Engineer: A phenylalanine in a surface loop, with a tryptophan nearby, marks this site on a mannose-6-phosphate isomerase-like protein, a cupin from Alphaproteobacteria.

The target sequence is MAADAIKQPSRAQRGQEMAGGVNLREKLDSFSDHWSPRIVADMNGHDVMVVRVDGEFTWHSHAESDDFFLVLEGELDIDLRDRTITLGPGELYVVPKGVEHRPAARRGEVKMLLIEPTGMPNTGDEKTAATKVRI

The starting minibinder, 73 residues long, is MSKDDIEVVSVNIQSPDLIYAQVYVFGQEVLVFLDEDLEVVDHNNDFKGIDLSPEDLEELYEEMSEVVKEYLQ

Backbone model:
């Protein structure tokens, strides 16, 4: 049987090849490190990602993109210069472009969904361009 | 514990103004923040059970910077 040396793909491989819904809890349960988003879907030139976080990030802003946060588990603070927004499960907030903010998981681990434009800084370094992991 | 026990798990370059890496050092996970020259300038977690002098912290930052740059080569 020509071309029948095909190894049957695992369930995860079949899911990617044959398209199906993404279970965010299952994806988040597949890793345990913090501050390292995993891409779980693509939409209109944007990465849909999930991440686990604990502790305070750094103050930053994104000059050309909004910053989308949707909390799935835990309680996330988003510090703004004039106030703090607190998000629990099922709550979202969009930090407008140019607005300084600091995400912080101050009361235990937070699991959340992020959306950001696909791409990377134009640094000329291809290794840094491919640092995000798809699962 | 050896200074050679620095391990980079990931490096994230989102913009020249936002670069960070997940690193294991002293057997602990820590998030470090880098400037556009890929030099470590801050970290987000205290090292449990370890007190570092300012001089030791500066040396650690230099070593982590070197390991991040090697990881990216």
């Amino acid at each position: 049987m020509a071309a029948d040396a095909i190894k049957q793909p695992s369930r995860a491989q079949r899911g990617q090849e044959m398209a199906g819904g993404v279970n965010l809890r299952e994806k988040l349960d597949s890793f345990s490190d913090h501050w390292s988003p995993r891409i779980v879907a693509d939409m209109n030139g944007h990465d849909v990602m999930v991440v686990r976080v604990d502790g305070e990030f750094t103050w930053h802003s994104h000059a050309e993109s909004d910053d989308f946060f949707l909390v799935l588990e835990g309680e996330l603070d988003i510090d703004l210069r004039d106030r703090t927004i607190t998000l629990g499960p099922g709550e979202l907030y969009v930090v407008p472009k140019g607005v300084e903010h600091r995400p912080a998981a101050r009361r235990g681990e937070v699991k959340m969904l992020l959306i950001e434009p696909t791409g990377m800084p134009n640094t000329g370094d291809e290794k840094t361009a491919a640092t995000k992991v798809r699962i | 514990m050896s200074k050679d026990d620095i391990e980079v798990v990931s490096v994230n370059i989102q913009s020249p103004d936002l670069i960070y890496a997940q690193v294991y050092v002293f057997g602990q996970e820590v998030l470090v923040f880098l400037d556009e020259d890929l030099e470590v300038v801050d970290h987000n977690n205290d090292f449990k059970g370890i007190d570092l002098s300012p001089e030791d912290l500066e040396e650690l930052y230099e070593e982590m910077s070197e390991v991040v740059k090697e990881y990216l080569q």

How do they meet?

Analyst: The structures are computed, and so is every verdict on whether a substitution strengthens, weakens or maintains binding; nothing is measured. The binder's strands bring Leu18, Tyr20, Leu31 and Phe33 against that phenylalanine, target Phe57, and Leu31 also meets target Trp35.

Engineer: The first round makes Gln22→Val in binder strand 2 and Glu29→His in strand 3. Both original residues hydrogen-bond to the backbone of target His34. What happens?

Analyst: The pair ties by the score, so the start remains the working design. Val22 rests against target Trp35, while His29 only grazes target Asp33. Nonpolar contact may offset the lost hydrogen bonds.

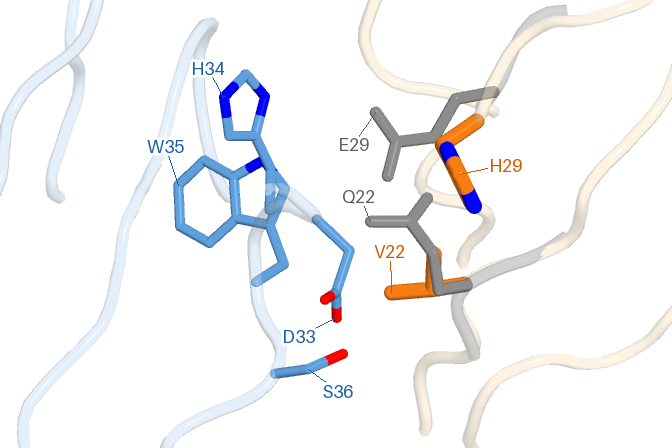
Gln22→Val and Glu29→His are shown with old side chains gray, new ones orange, and target residues, including His34 and Trp35, blue. Dashes in these pictures mark polar contacts in a single prediction; the text follows the consensus of the predictions, so the two can differ.

Engineer: What about Val9→Tyr in strand 1, where valine has no lasting contact with the target?

Analyst: It comes out level and is not kept. Tyrosine finds no partner either, which probably explains the indifference.

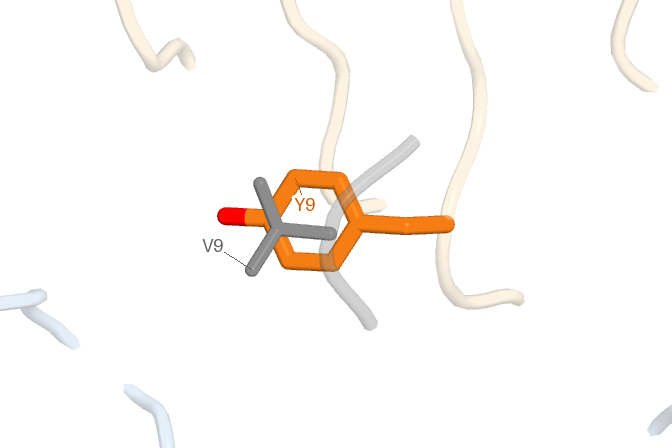
Val9→Tyr is shown with no target residue near enough to draw.

Engineer: Next are Leu18→Thr in strand 2 and Phe33→Tyr in strand 3. The leucine touches target Phe57 and His60, the phenylalanine target Phe57 and Thr58.

Analyst: That design is far inferior by the score, and no bound arrangement is predicted reliably. Both substitutions add polarity around target Phe57 and may spoil a hydrophobic patch, though their effects cannot be separated.

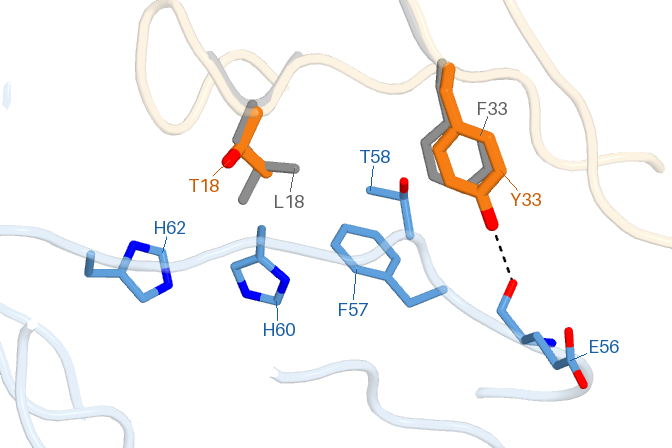
Leu18→Thr and Phe33→Tyr appear beside target Phe57, Thr58 and His60.

Engineer: And Gln22→Ser with Asn45→Asp? The glutamine bonds to the backbone of target His34, and the asparagine, in a loop, brushes target Asp54.

Analyst: Superior by the score, this becomes the working design. Ser22 lightly touches target His34, and Asp45 target Gly55. Binder Glu29 gains a further hydrogen bond to His34 and binder Val9 reaches target Asp33, while binder Leu72 eases off target Thr128. The smaller serine may let its neighbours settle closer, but either substitution could be responsible.

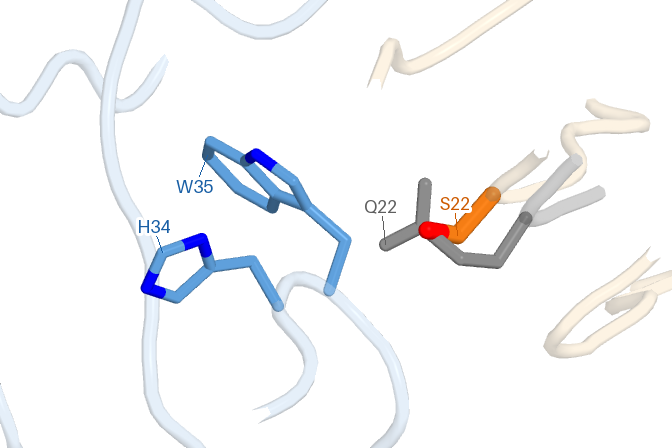
Gln22→Ser is shown near target His34 and Trp35.

Engineer: How does Val9→Tyr fare now that the valine lies against target Asp33?

Analyst: Here it is inferior by the score. Tyr9 holds no steady contact, and binder Glu29 also loses its packing against Asp33. The same substitution apparently costs more once the valine has a contact to lose.

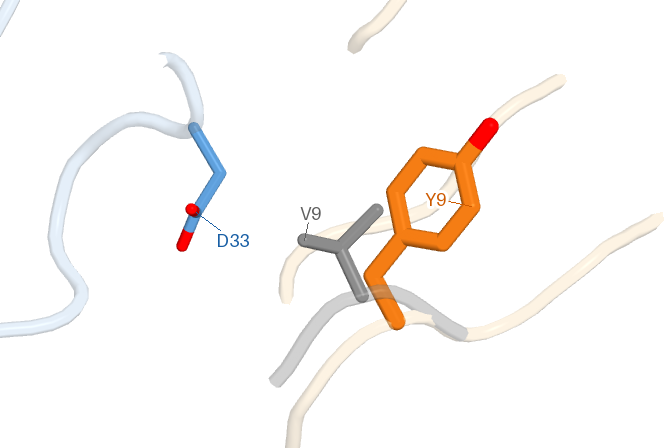
Val9→Tyr is shown with target Asp33.

Engineer: Take Leu18→Phe with Glu29→Asp. Leu18 meets target Phe57 and His60; Glu29 lies along target Asp33 and hydrogen-bonds to His34.

Analyst: The score rates the pair inferior. Phe18 adds contact with target Thr58, and binder Ser10 and Ser22 engage target Ser36 and Trp35 respectively. Asp29 keeps its neighbours but loses the hydrogen bonds, plausibly because it is one carbon shorter. Either substitution may carry the cost.

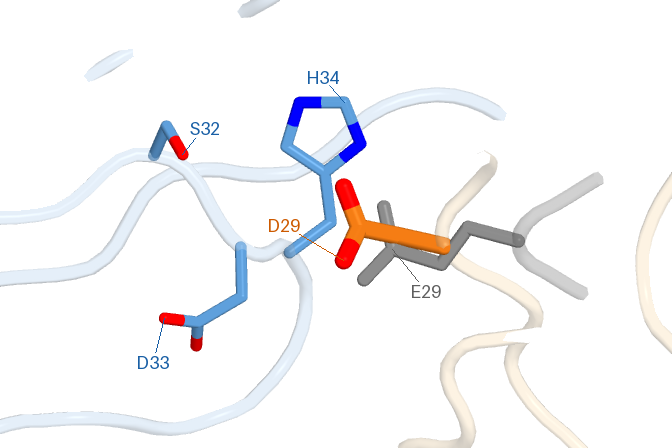
Glu29→Asp appears beside target Ser32, Asp33 and His34.

Engineer: What of Asp46→Lys in a loop and Val67→Ala in the helix? Neither original residue steadily touches the target.

Analyst: The result is equivalent by the score, and neither is adopted. The replacements make no lasting contact either, consistent with a largely unchanged interface.

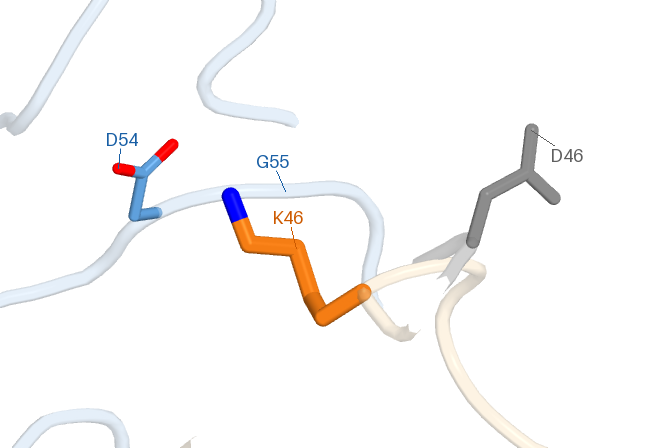
Asp46→Lys is shown with target Asp54 and Gly55, the old binder overlaid on the new pose.

Engineer: Now Leu18→Phe comes with Ile19→Val, both in strand 2. Leu18 contacts target Phe57 and His60, while Ile19 has no target partner.

Analyst: This is inferior by the score. Phe18 keeps those contacts and adds target Thr58, and Val19 stays out of the interface. The contacts don't explain the drop, but evidently touching more is no guarantee of a better fit.

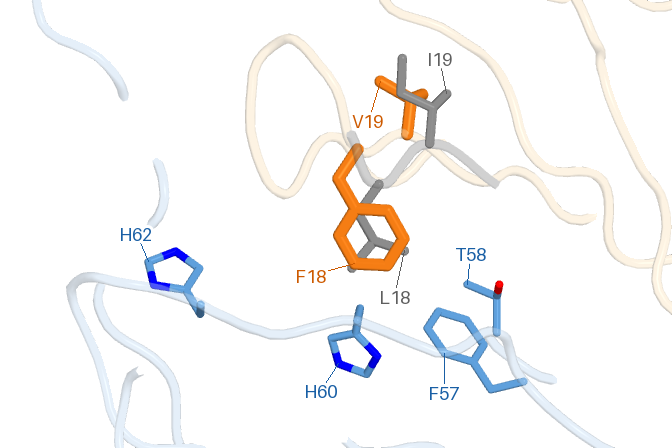
Leu18→Phe and Ile19→Val appear with target Phe57, Thr58 and His60.

Engineer: Suppose Val9→Tyr and Glu29→Asp are combined. Both old residues touch target Asp33, and the glutamate bonds to target His34.

Analyst: By the score, the combination is far inferior. Neither new residue maintains a target contact, suggesting that together they loosen the binder's modelled hold on this loop.

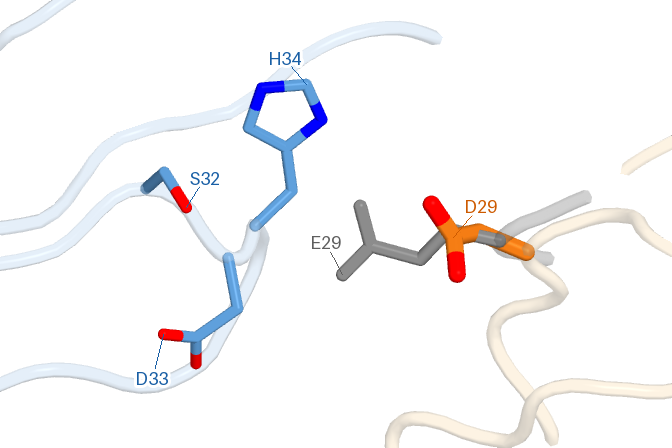
Glu29→Asp is shown with target Ser32, Asp33 and His34.

Engineer: And Asp42→Glu alone? That aspartate, in strand 4, makes no stable target contact.

Analyst: It is on a par with the working design, which stands. The longer glutamate reaches target Thr58 with a hydrogen bond, perhaps worth little because water competes for such groups.

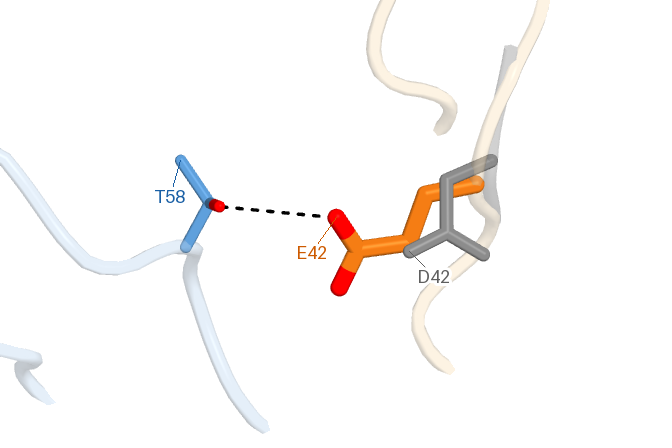
Asp42→Glu appears beside target Thr58.

Engineer: What does Leu18→Gln do, given that the leucine sits against target Phe57 and His60?

Analyst: It proves inferior by the score. Gln18 retains both neighbours, and binder Gln14 gains a hydrogen bond to target Glu116. A polar amide probably suits the greasy ring of Phe57 less well than leucine's hydrocarbon does.

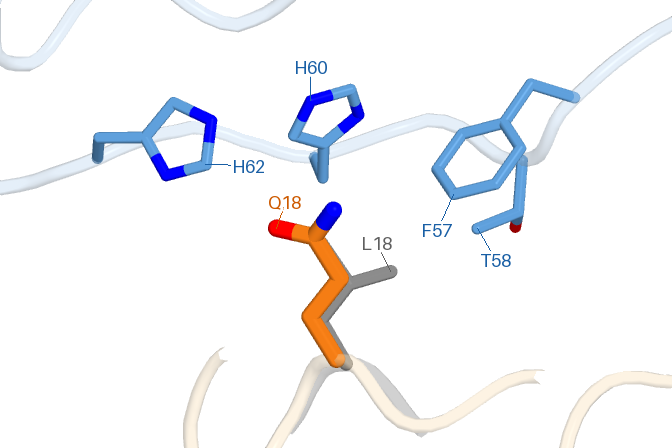
Leu18→Gln is shown with target Phe57, Thr58, His60 and His62.

Engineer: This round pairs Asp42→Glu with Asp46→Lys. Neither aspartate steadily engages the target.

Analyst: Together they are superior by the score, and both enter the working design. Glu42 bonds to target Thr58, while Lys46 lies against target Asp54 and Gly55 and forms a salt bridge with Asp54. Binder Asp45 now hydrogen-bonds to the backbone of target Glu56, despite their like charges. Neither substitution brings a gain in its earlier round, so they may cooperate to seat this edge of the binder.

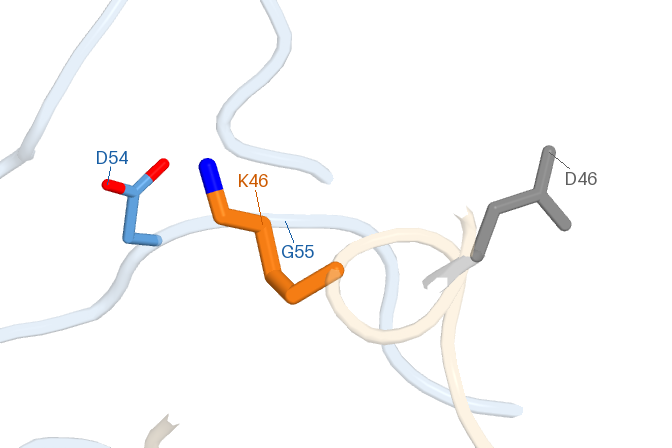
Asp46→Lys appears beside target Asp54 and Gly55, with the old binder superimposed on the new pose.

Engineer: Consider Val9→Tyr with Lys46→Ser. The valine touches target Asp33, and the lysine makes that salt bridge to target Asp54.

Analyst: The variant is inferior by the score. Neither replacement keeps a lasting target contact. Serine lacks the length and charge to pair with Asp54, but Val9→Tyr has already been costly alone, so the blame is uncertain.

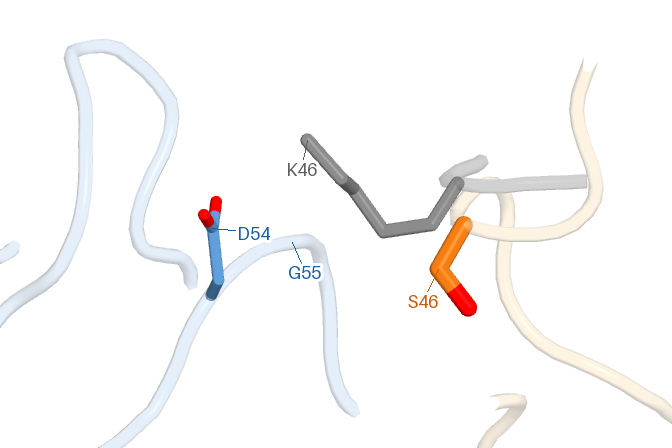
Lys46→Ser is shown with target Asp54 and Gly55.

Engineer: How about Phe33→Leu by itself? The ring rests on target Phe57 and Thr58.

Analyst: The score puts it far inferior. Leu33 only skims target Thr58, Trp59 and His60, and the binder shifts. Its Gln14 bonds to target Glu116, but its Asp45 leaves target Glu56 and its Lys46 no longer nestles against target Asp54. Being hydrophobic seems insufficient here; the ring's size and flat shape probably help position the whole binder.

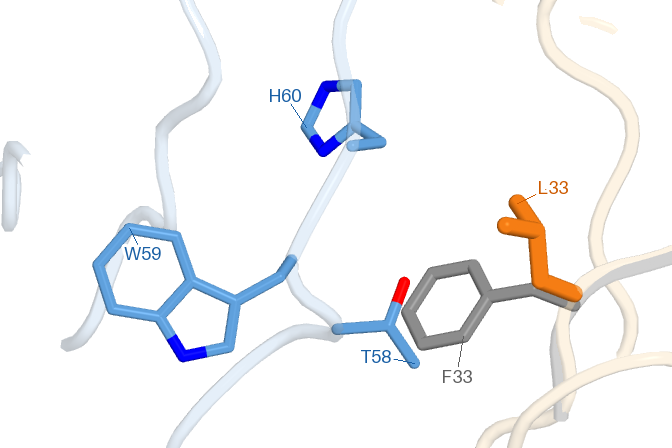
Phe33→Leu appears with target Thr58, Trp59 and His60, the old binder overlaid on the new pose.

Engineer: Next comes Glu29→Leu with Leu38→Val. The glutamate lies along target Asp33 and bonds to target His34, while Leu38, in a loop, has no regular partner.

Analyst: This pair is also far inferior by the score. Leu29 keeps only the contact with Asp33, and Val38 stays uninvolved. Binder Asp45 loses target Glu56 as well. A leucine side chain cannot hydrogen-bond to His34, a likely contributor, although the loop substitution may matter too.

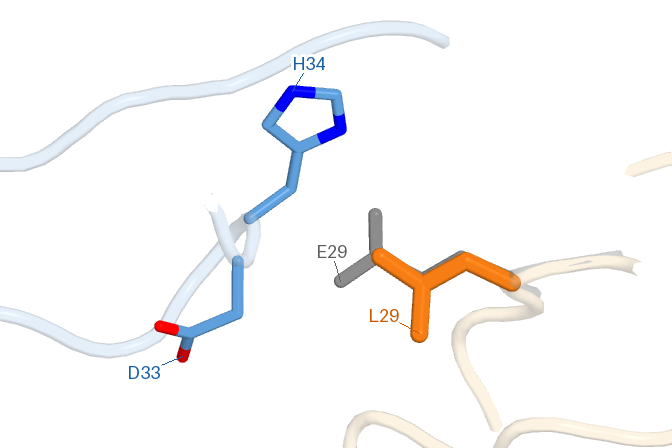
Glu29→Leu is shown beside target Asp33 and His34.

Engineer: What about Ser10→Leu and Ser15→Glu in strand 1? Ser10 brushes target Trp35 and Ser36, and Ser15 touches nothing consistently.

Analyst: They come out inferior by the score. Leu10 meets target Ser36 and Thr131, Glu15 hydrogen-bonds to target His62, and binder Gln14 engages target His62 and Glu116. These added contacts leave the decline unexplained.

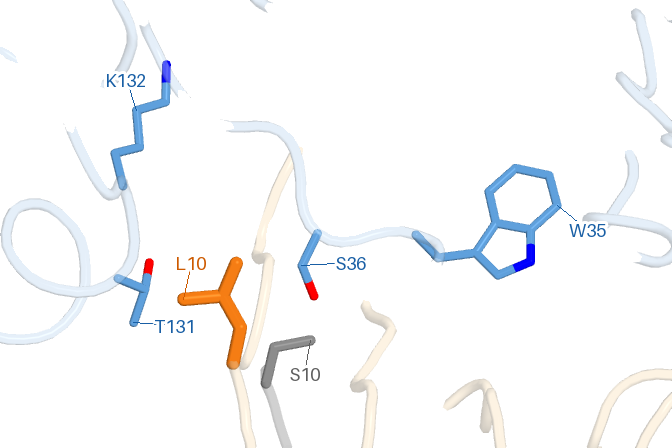
Ser10→Leu appears with target Trp35, Ser36, Thr131 and Lys132.

Engineer: Another round combines Ser15→Asn with Phe33→Asn. The serine has no steady partner, and the phenylalanine contacts target Phe57 and Thr58.

Analyst: By the score, it is far inferior. In a shifted pose, Asn15 touches target Pro117 and bonds through its backbone to target Glu116, while Asn33 bonds to target Thr58 and the backbone of Trp59. Yet position 33 loses Phe57, binder Val9 leaves target Asp33, and binder Glu29 loses its bonds to target His34. As with Phe33→Leu, removing the ring is the likely cause, and new polar contacts apparently cannot compensate.

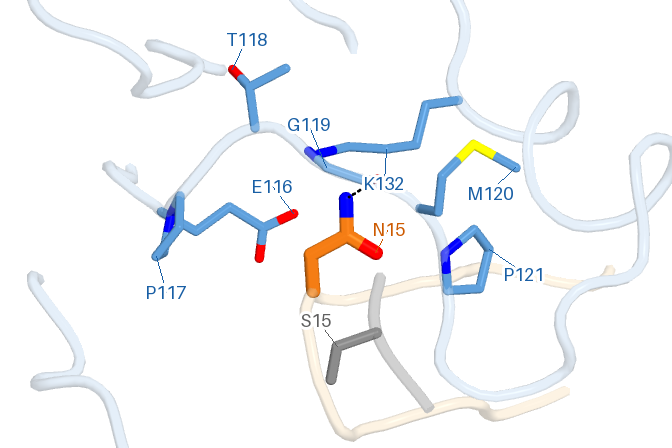
Ser15→Asn is shown with target Glu116 through Pro121 and Lys132, the old binder superimposed on the new pose.

Engineer: And Lys48→Pro, in a binder loop where the lysine makes no lasting target contact?

Analyst: It is superior by the score and joins the working design. Pro48 has no steady partner either, though nearby binder Asp45 now settles against target Gly55. Proline restricts the backbone, so it may hold the loop in a shape that suits the target.

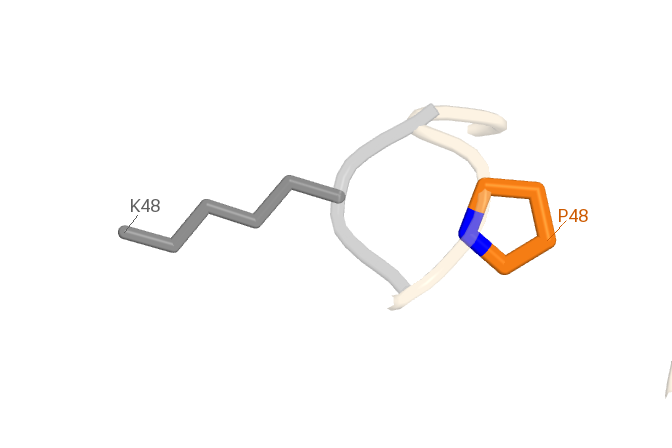
Lys48→Pro is shown with the old binder overlaid on the new pose and no target residue near enough to draw.

Engineer: What happens with Lys46→Tyr and Leu72→Arg? The lysine meets target Asp54 and Gly55, and the leucine, in the helix, grazes target Asp125 and Thr128.

Analyst: That combination is far inferior by the score. Tyr46 lies against target Gly55 and Glu56, and Arg72 forms a salt bridge with target Asp125. The bridge to Asp54 disappears, as do the hydrogen bonds from binder Asn44 and Asp45 to the Glu56 backbone. The bulky, uncharged tyrosine may unseat this loop, though its effect is not isolated.

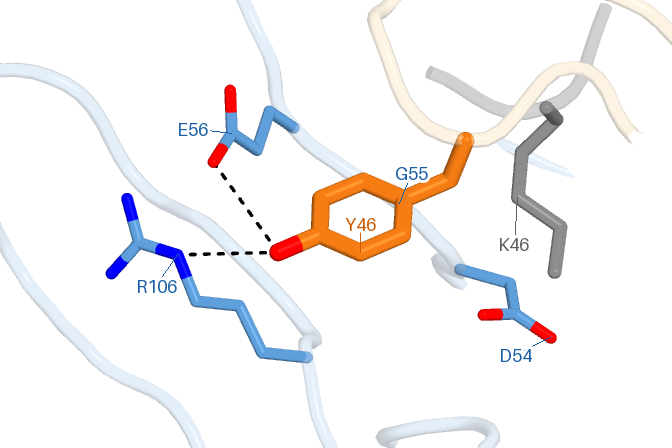
Lys46→Tyr appears beside target Asp54, Gly55, Glu56 and Arg106.

Engineer: Which design is best overall?

Analyst: The one carrying Gln22→Ser, Asp42→Glu, Asn45→Asp, Asp46→Lys and Lys48→Pro. It is far superior to the start by the score, and its interface is predicted with confidence.

Its sequence is MSKDDIEVVSVNIQSPDLIYASVYVFGQEVLVFLDEDLEVVEHNDKFPGIDLSPEDLEELYEEMSEVVKEYLQ

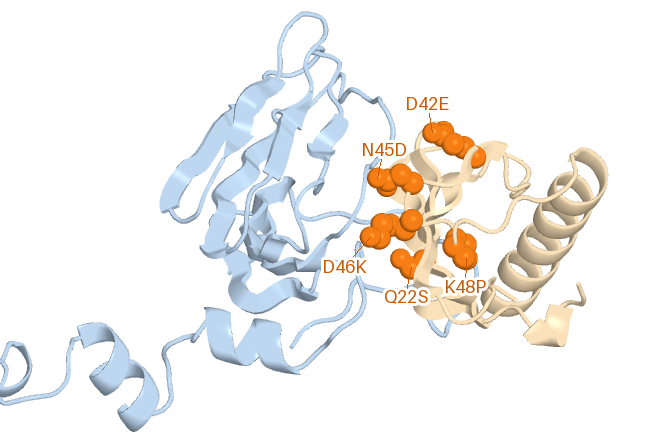
The final complex is shown with the target pale blue, the binder pale orange, and side chains that differ from the start as orange spheres.

Engineer: So what does this target want from a binder?

Analyst: The predictions favor a hydrophobic cluster around target Phe57, made of binder Leu18, Tyr20, Leu31 and Phe33, with Leu31 also covering target Trp35. Every design replacing Phe33 is far inferior, and designs with a polar or larger residue at position 18 also lose ground.

At target Asp33 and His34, they favor a compact Val9, a small Ser22 that bonds to the His34 backbone in the final model, and a Glu29 long enough to hydrogen-bond. Along target Asp54 to Thr58, they favor Glu42 and a positive Lys46 together, with binder Asn44 and Asp45 bonding to the target backbone and Pro48 perhaps steadying their loop.

They argue against shortening Glu29, adding bulk at position 9, and trading the ring at 33 or the salt bridge at 46 for contacts elsewhere.